# Reading the interface between a minibinder and a TetR-family regulator

The starting design is a helical minibinder of 91 residues that rests its second and third helices against a TetR-family transcriptional regulator from Alphaproteobacteria. All structures and binding changes described here are computational predictions, and none has been confirmed by measurement.

Target sequence: MRITKEQKQENYDRIVATASELFRERGFDGVGVAELMERAGLTHGGFYNHFRSKEELIAESTENGLNETLQRYAGHDVLDVMELYLARDHRDGRGQGCTAAALSCDAARQPETTKAVFAAGIDKLVRALEGGIAQRHASGAGGRAQAIAILAQAVGAIVLSRACPDDSPLADELLDACRADCRDAIENPMRQR

Starting binder sequence: SPNDEKMIKILKKILKAAKKILKDLEESGEPAKNEGERRIFRRIMKILSRIQERFRSIMYKNPGLNPEVAKLMKAVIKTMSEIKALLFLLM

In silico complex, binder last:
């Protein structure tokens, strides 16, 4: 079958976007190529026009998902970001949420090439958070270690909250407690030095 | 039941209103111009979150709730989530 370069690019983008959402929802192992292509409205054989393997798709969709997270929060006050991130909408909307929160555990079981993509994306998130904290303070106070701690706490709170039953008060308590602590750390960056 | 029918009617009106707000924001939403407008967006987002919490609480406390009522409450919650996401982008 012959398609234009523009149509090939549109199909690639649709496959990557569909994969990113499904992987966040079900994990890497929970999504097959045939189902992915059906959901994208494309033929199963069309997959191999774009990717050599599921592993290549995992790496590319992971990079896309982490960049999407970065872009979603870009230009916003980090306190506003924490309010939106550590909230029920994010907890309950796994497929539409942060790739780091949904897939870090899955990525730990992937080849080194995929782990390298994940680490690069995490590093970008750390740098963005560090920069956002520094912008709130005249001295540029805060540092990389604090940004790492805040990111890890926010991700961990979402992960643990999602492991609770949907109607569990603990699911909310985890979000509320960690949101308060992350906000305090952002507002008082010198307390950890 | 007559009470369920009244609840369904009310929830359909709420859902329709919420969907209209979402559509208006998608088509005509303007970025916040200053900190005062951002504060208004934050307040609206908090109000929507409180409504979502009330609906979740009702569904959790009433496992025998009419299925159509529960479906409509879930749809309202989802639509309000989409409104909050757009308000955040406009902040």
């Amino acid at each position: 079958m012959r398609i234009t370069k523009e149509q090939k690019q549109e199909n690639y983008d649709r496959i990557v976007a569909t994969a990113s959402e499904l992987f966040r929802e079900r994990g890497f192992d929970g999504v097959g190529v045939a189902e992915l292509m059906e959901r994208a409205g494309l033929t199963h054989g069309g997959f191999y026009n774009h990717f050599r393997s599921k592993e290549e798709l995992i790496a590319e969709s992971t990079e896309n998902g982490l960049n999407e997270t970065l872009q979603r929060y870009a230009g916003h006050d980090v306190l506003d970001v924490m309010e939106l991130y550590l909230a029920r909408d994010h907890r309950d909307g796994r497929g539409q949420g942060c790739t780091a929160a949904a897939l870090s555990c899955d990525a730990a079981r992937q080849p080194e090439t995929t782990k390298a993509v994940f680490a690069a994306g995490i590093d970008k998130l750390v740098r963005a958070l560090e920069g956002g904290i520094a912008q709130r303070h005249a001295s540029g106070a805060g540092g990389r270690a604090q940004a790492i701690a805040i990111l890890a706490q926010a991700v961990g709170a979402i992960v643990l909250s999602r492991a609770c039953p949907d109607d569990s008060p603990l699911a909310d308590e985890l979000l509320d407690a960690c949101r308060a602590d992350c906000r305090d750390a952002i507002e008082n960056p010198m307390r950890q030095r | 039941s007559p009470n369920d029918e009244k609840m369904i009617k009310i929830l359909k009106k709420i859902l329709k209103a919420a969907k209209k707000i979402l559509k208006d924001l998608e088509e005509s939403g303007e970025p916040a111009k200053n900190e005062g407008e951002r504060r208004i967006f934050r307040r609206i987002m908090k109000i929507l979150s409180r409504i979502q919490e009330r609906f979740r609480s009702i569904m959790y406390k009433n496992p025998g709730l009419n299925p159509e009522v529960a479906k409509l409450m879930k749809a309202v919650i989802k639509t309000m989530s989409e409104i909050k996401a757009l308000l955040f982008l406009l902040m």

On the binder's third helix, Phe88 nestles among the target's Tyr73, His76, Asp80, Val81 and Leu84, while Ser81 and Lys84 meet the target's Asp89. Just beyond that helix, binder Met91 lies against target Asp80. From the second helix, the binder's Arg42, Arg56 and Tyr60 reach the target's Asp80, Asp92 and Asp167, respectively.

Each candidate makes one substitution in the current lead, meaning the best design so far, and is compared with it.

## The third helix: binder positions 88 and 84

The first candidate, F88W, enlarges the binder ring that sits among the target's Tyr73, His76, Asp80, Val81 and Leu84. Computationally, the binder carrying F88W binds far less favorably than the current lead, so Phe88 stays. No reliable bound arrangement emerges, leaving no new contacts to inspect. One plausible reading is that tryptophan's double ring is too large for the site.

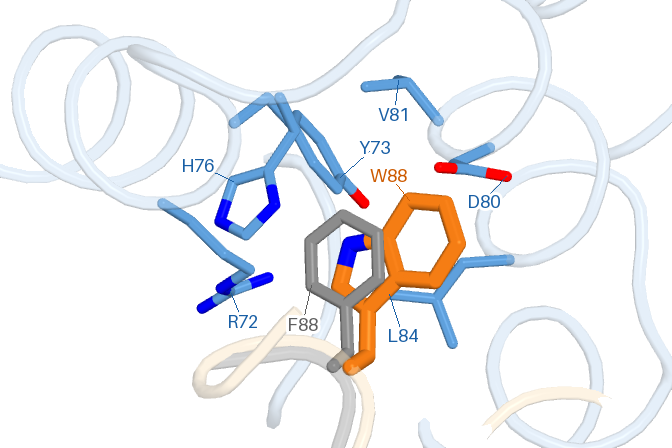
F88W overlaid on the earlier pose near target Tyr73, His76, Asp80, Val81 and Leu84, with the old side chain gray, the new one orange and target residues blue. The close-ups each come from a single predicted structure, whose polar contacts are dashed; the text counts only contacts that most of the models share.

K84E reverses the charge of binder Lys84, which forms a salt bridge with target Asp89. With K84E, the predicted affinity for the target falls sharply, and lysine is kept. The binder's placement becomes uncertain, probably because an attraction has turned into repulsion between two carboxylates.

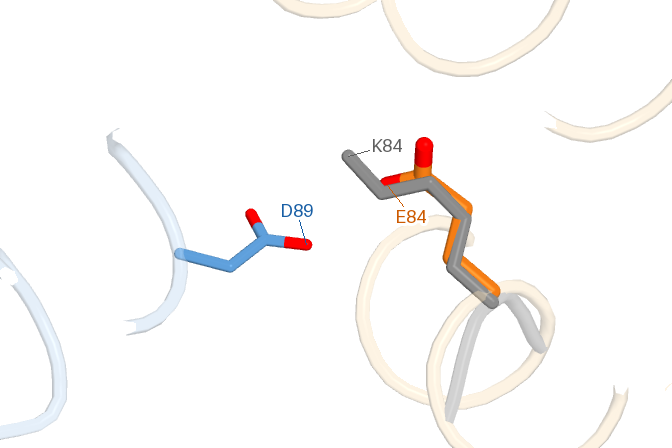
K84E superimposed on the earlier pose, beside target Asp89.

F88Y adds only a hydroxyl to binder Phe88, the ring lodged against target Tyr73, Val81 and their neighbors. In the F88Y variant, the binder's modelled hold on the target is much weaker, and the lead is unchanged. Again there is no dependable complex to examine. A hydroxyl needs room and is costly to bury without a hydrogen-bond partner, so both substitutions here suggest a site with little spare space.

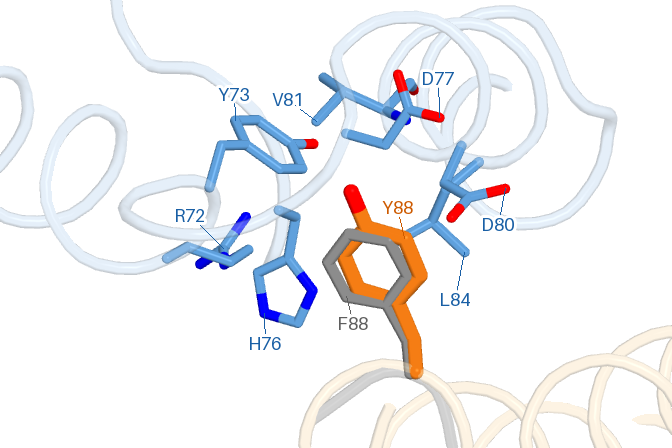
F88Y placed on the earlier pose among target Tyr73, His76, Asp77, Asp80, Val81 and Leu84.

## The second helix and the binder's tail

Y60I puts a branched aliphatic side chain in place of binder Tyr60, which leans on Asp167 in a target loop. The Y60I variant is expected to show far weaker binding than the current lead and is set aside. Its contacts cannot be assigned with confidence. Isoleucine may be unable to reproduce the flat face that a ring offers this loop.

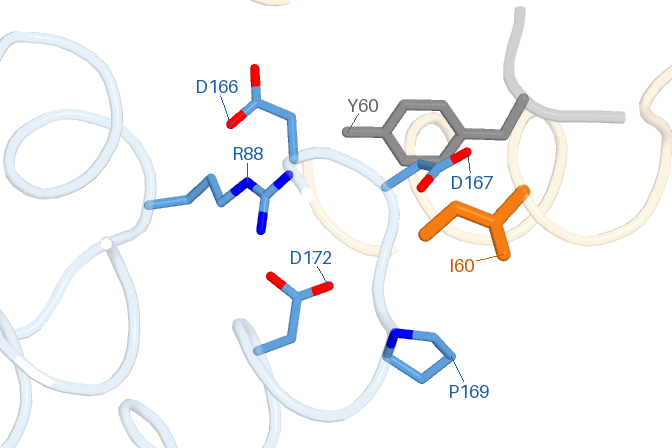
Y60I with target Arg88, Asp166, Asp167, Pro169 and Asp172.

M91Q gives the binder's last residue a polar amide where methionine lies against target Asp80. Once M91Q is made, the binder is predicted to grip the target much more loosely than the current lead does, so Met91 remains. The variant finds no convincing position on the target. The two side chains are similar in length, which suggests that nonpolar character matters, although this contact alone hardly explains so large a loss.

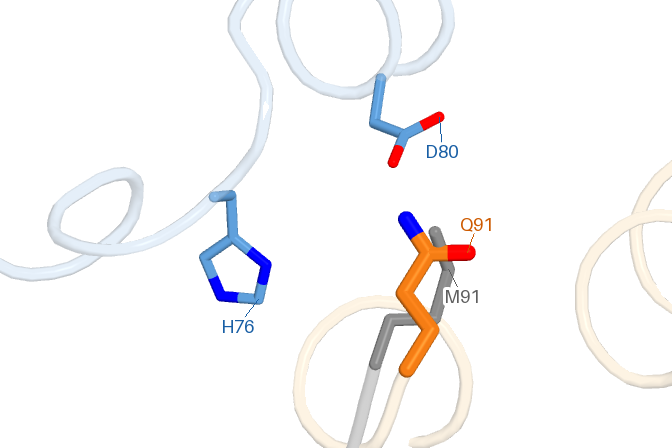
M91Q overlaid on the earlier pose, next to target His76 and Asp80.

M45Q makes the same exchange on the second helix, where binder Met45 only grazes target Leu84. The modelled interface with M45Q is likely far worse than that of the current lead, and methionine is retained. How this variant would dock is unclear. Such a light contact does not account for the result, but Met45 might help shelter the nonpolar patch or support the binder's own helix packing.

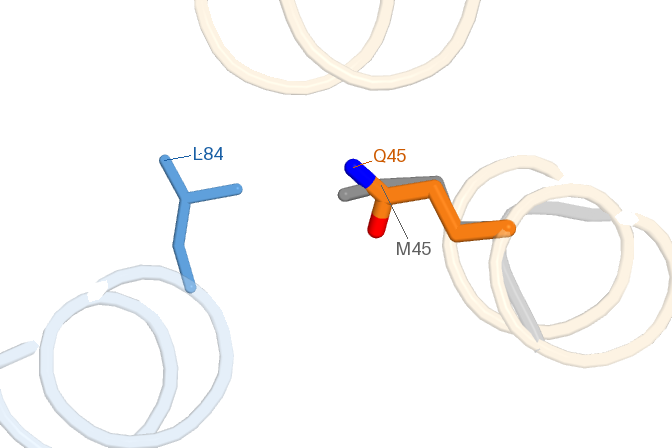
M45Q superimposed on the earlier pose, near target Leu84.

R56W replaces binder Arg56 with a large, neutral aromatic residue. The arginine has mixed surroundings: it forms a salt bridge with target Asp92 but also presses against the like-charged target Arg88. In the calculations, the binder carrying R56W compares very unfavorably with the current lead, which keeps its place. No trustworthy binding mode appears. Losing the salt bridge and adding rigid bulk presumably outweigh any relief from charge repulsion.

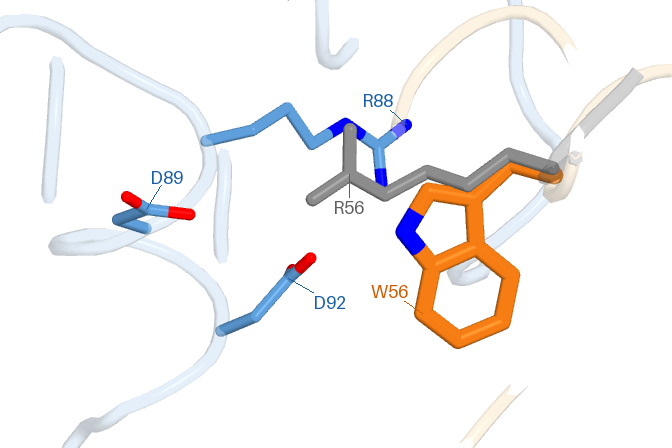
R56W placed on the earlier pose with target Arg88, Asp89 and Asp92.

## Facing target Asp89 and Asp167

S81A removes the hydroxyl through which binder Ser81, on the third helix, hydrogen-bonds to target Asp89. With S81A, the predicted affinity rises, and this candidate becomes the current lead. Ala81 now rests against the same aspartate without the hydrogen bond. A surface hydrogen bond competes with water and may contribute little, whereas alanine favors a helix more than serine does, which could explain the gain.

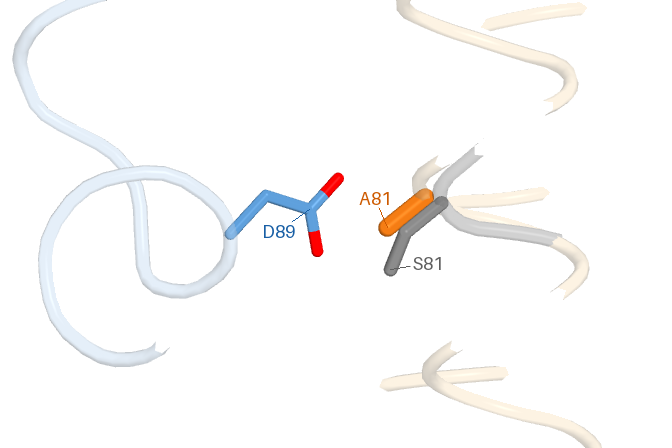
S81A beside target Asp89.

Y60H, made with Ala81 in place, puts a smaller, more polar ring at binder position 60. In the current lead, the tyrosine touches target Asp167 and Pro169. The Y60H variant is expected to bind more strongly than that lead, and it is carried forward with both substitutions.

His60 keeps the contact with target Asp167 but not Pro169. Elsewhere, binder Arg56 gains a salt bridge with target Asp89, and its charge is no longer close to that of target Arg88. Taken with the isoleucine result, this suggests that the loop suits a flat ring, and that a compact one may let nearby charges settle more comfortably.

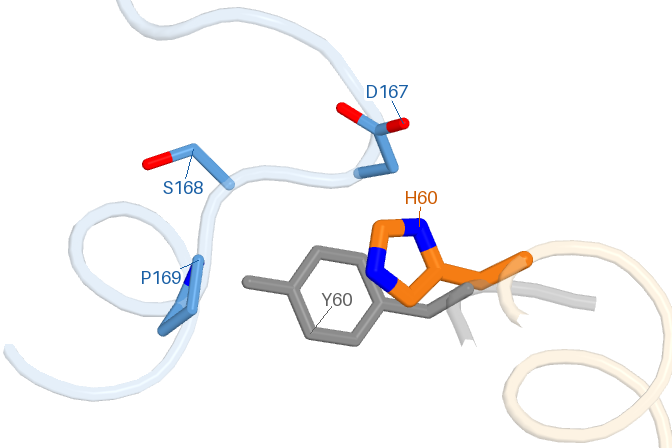
Y60H alongside target Asp167, Ser168 and Pro169.

## Facing target Asp80

R42A trims binder Arg42 to a methyl group. This second-helix arginine lies along target Asp80 and forms a salt bridge with it. By prediction, the R42A variant shows much weaker binding than the current lead, so it is dropped. Ala42 makes no consistent contact with the target, and the loss of both reach and charge is the likely cause.

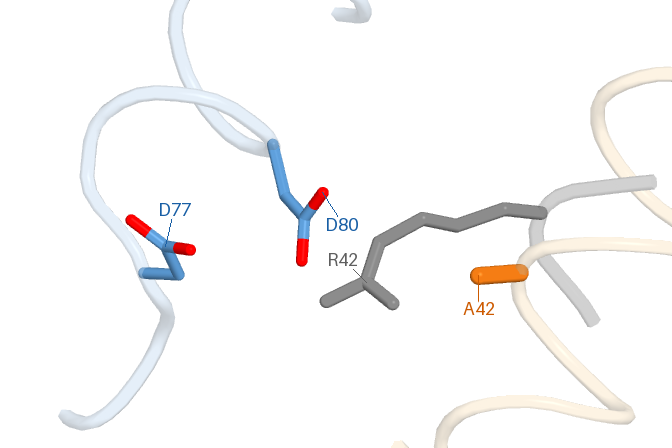
R42A with target Asp77 and Asp80.

R42N replaces the same partner of target Asp80 with a short, neutral side chain that can form hydrogen bonds. Once R42N is made, the binder's computed grip is far looser than that of the current lead, and Arg42 stays. Asn42 only brushes the aspartate, and a backbone hydrogen bond between binder Phe88 and target His76, present in the lead, disappears. Both results at position 42 point to a need for a long, positively charged side chain.

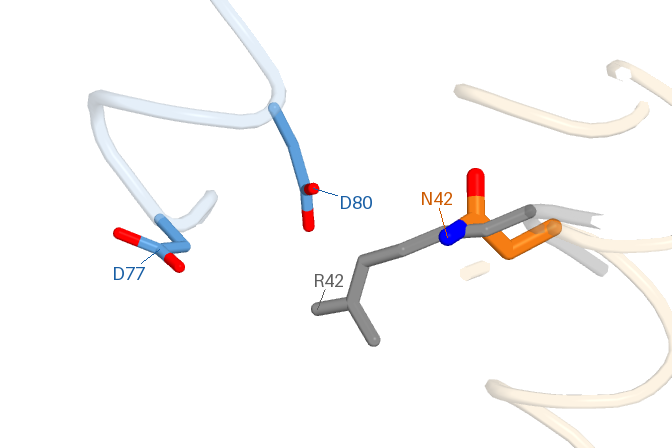
R42N near target Asp77 and Asp80.

## Along the target's helices, from Arg72 to Asp92

A85M lengthens binder Ala85, a third-helix residue that has no lasting contact with the target. The modelled interface with A85M is likely better than that of the current lead, so Met85 joins Ala81 and His60 in a new lead. The methionine settles against target Arg72 and Leu84. Its flexible, nonpolar chain probably fills space that alanine leaves empty, and the hydrocarbon stretch of an arginine can serve as a packing surface much as leucine does.

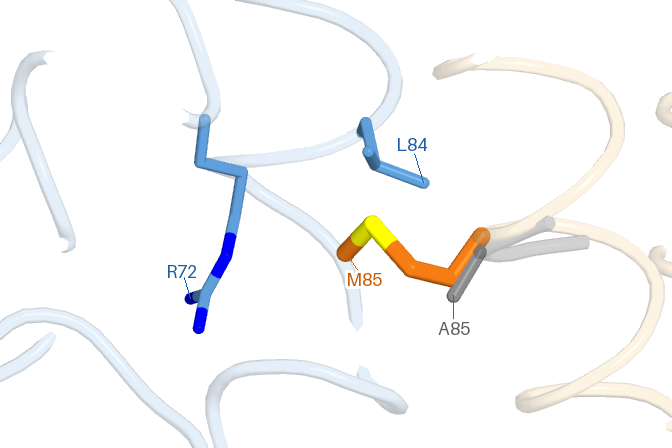
A85M with target Arg72 and Leu84.

R56Y puts a phenol ring in place of binder Arg56. In this lead, the arginine pairs with both Asp89 and Asp92 of the target and again lies near the charge of target Arg88. Computationally, the binder carrying R56Y binds far less favorably than the current lead, so arginine is kept. The bound geometry is too uncertain to interpret. As with tryptophan, a neutral ring seems a poor replacement for a positive charge facing acidic residues.

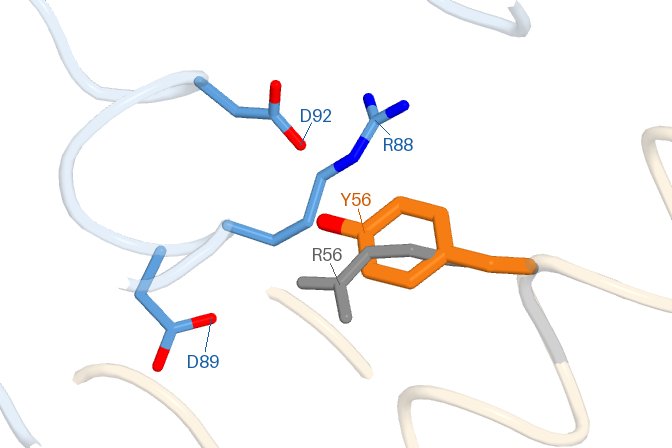
R56Y overlaid on the earlier pose with target Arg88, Asp89 and Asp92.

K84E is now tried in the lead carrying Ala81, His60 and Met85, where binder Lys84 still forms its salt bridge with target Asp89. With K84E, the predicted affinity falls steeply, and the lead stands. Once more the binder has no well-defined placement. The gains at other positions apparently cannot offset a negative charge opposite this aspartate.

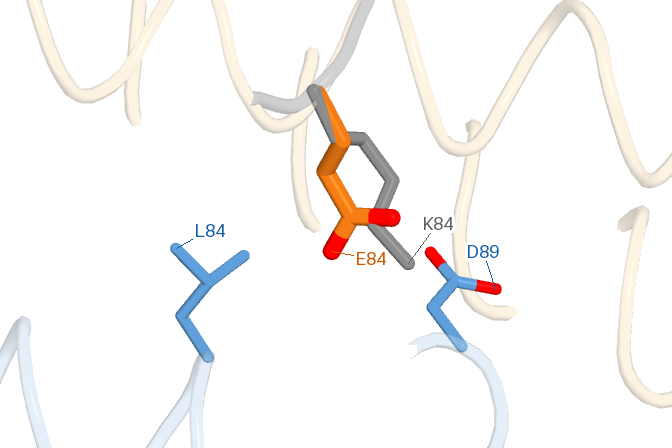
K84E superimposed on the earlier pose, near target Leu84 and Asp89.

M85Q exchanges binder Met85, which rests on target Arg72 and Leu84, for a polar residue of similar length. In the M85Q variant, the binder's predicted hold on the target is weaker, so methionine remains. Gln85 only skims those two target residues. Alongside the comparison with alanine, this suggests that the position benefits from reach and nonpolar character together.

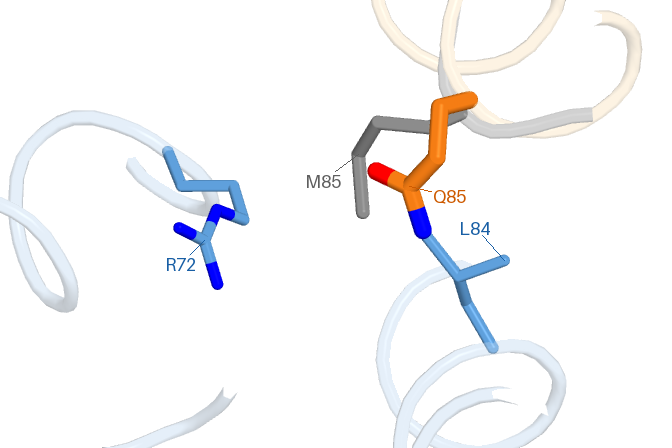
M85Q beside target Arg72 and Leu84.

## The whole interface

The best design of the series carries Y60H, S81A and A85M, and it is predicted to bind far better than the starting design.

Final binder sequence: SPNDEKMIKILKKILKAAKKILKDLEESGEPAKNEGERRIFRRIMKILSRIQERFRSIMHKNPGLNPEVAKLMKAVIKTMAEIKMLLFLLM

Its interface is modelled with confidence. Two unchanged binder residues also take part: Gln52 hydrogen-bonds to target Asp89, and Leu89 lies against target Arg72.

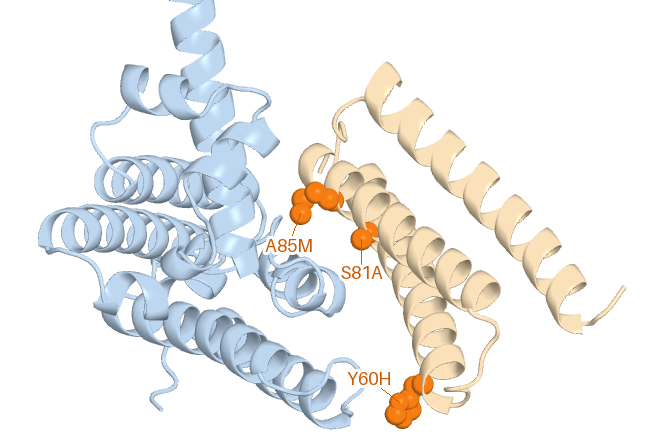
The final complex, with the target pale blue, the binder pale orange and the side chains from Y60H, S81A and A85M as orange spheres.

## What this target wants from a binder

The predictions favor long, positive side chains opposite the target's helical aspartates: binder Arg42 for Asp80, Lys84 for Asp89, and Arg56 for both Asp89 and Asp92. Around target Leu84 they favor nonpolar packing, with phenylalanine at binder position 88 and methionine at 45 and 85, along with methionine at 91 beside target Asp80. Among the residues compared, alanine is preferred at binder position 81 and the compact ring of histidine at 60.

The same predictions argue against enlarging the binder's ring at 88, reversing the charge at 84, using short neutral residues at 42, or placing aromatics at 56. They also disfavor isoleucine at 60 and glutamine in place of methionine at 45, 85 or 91.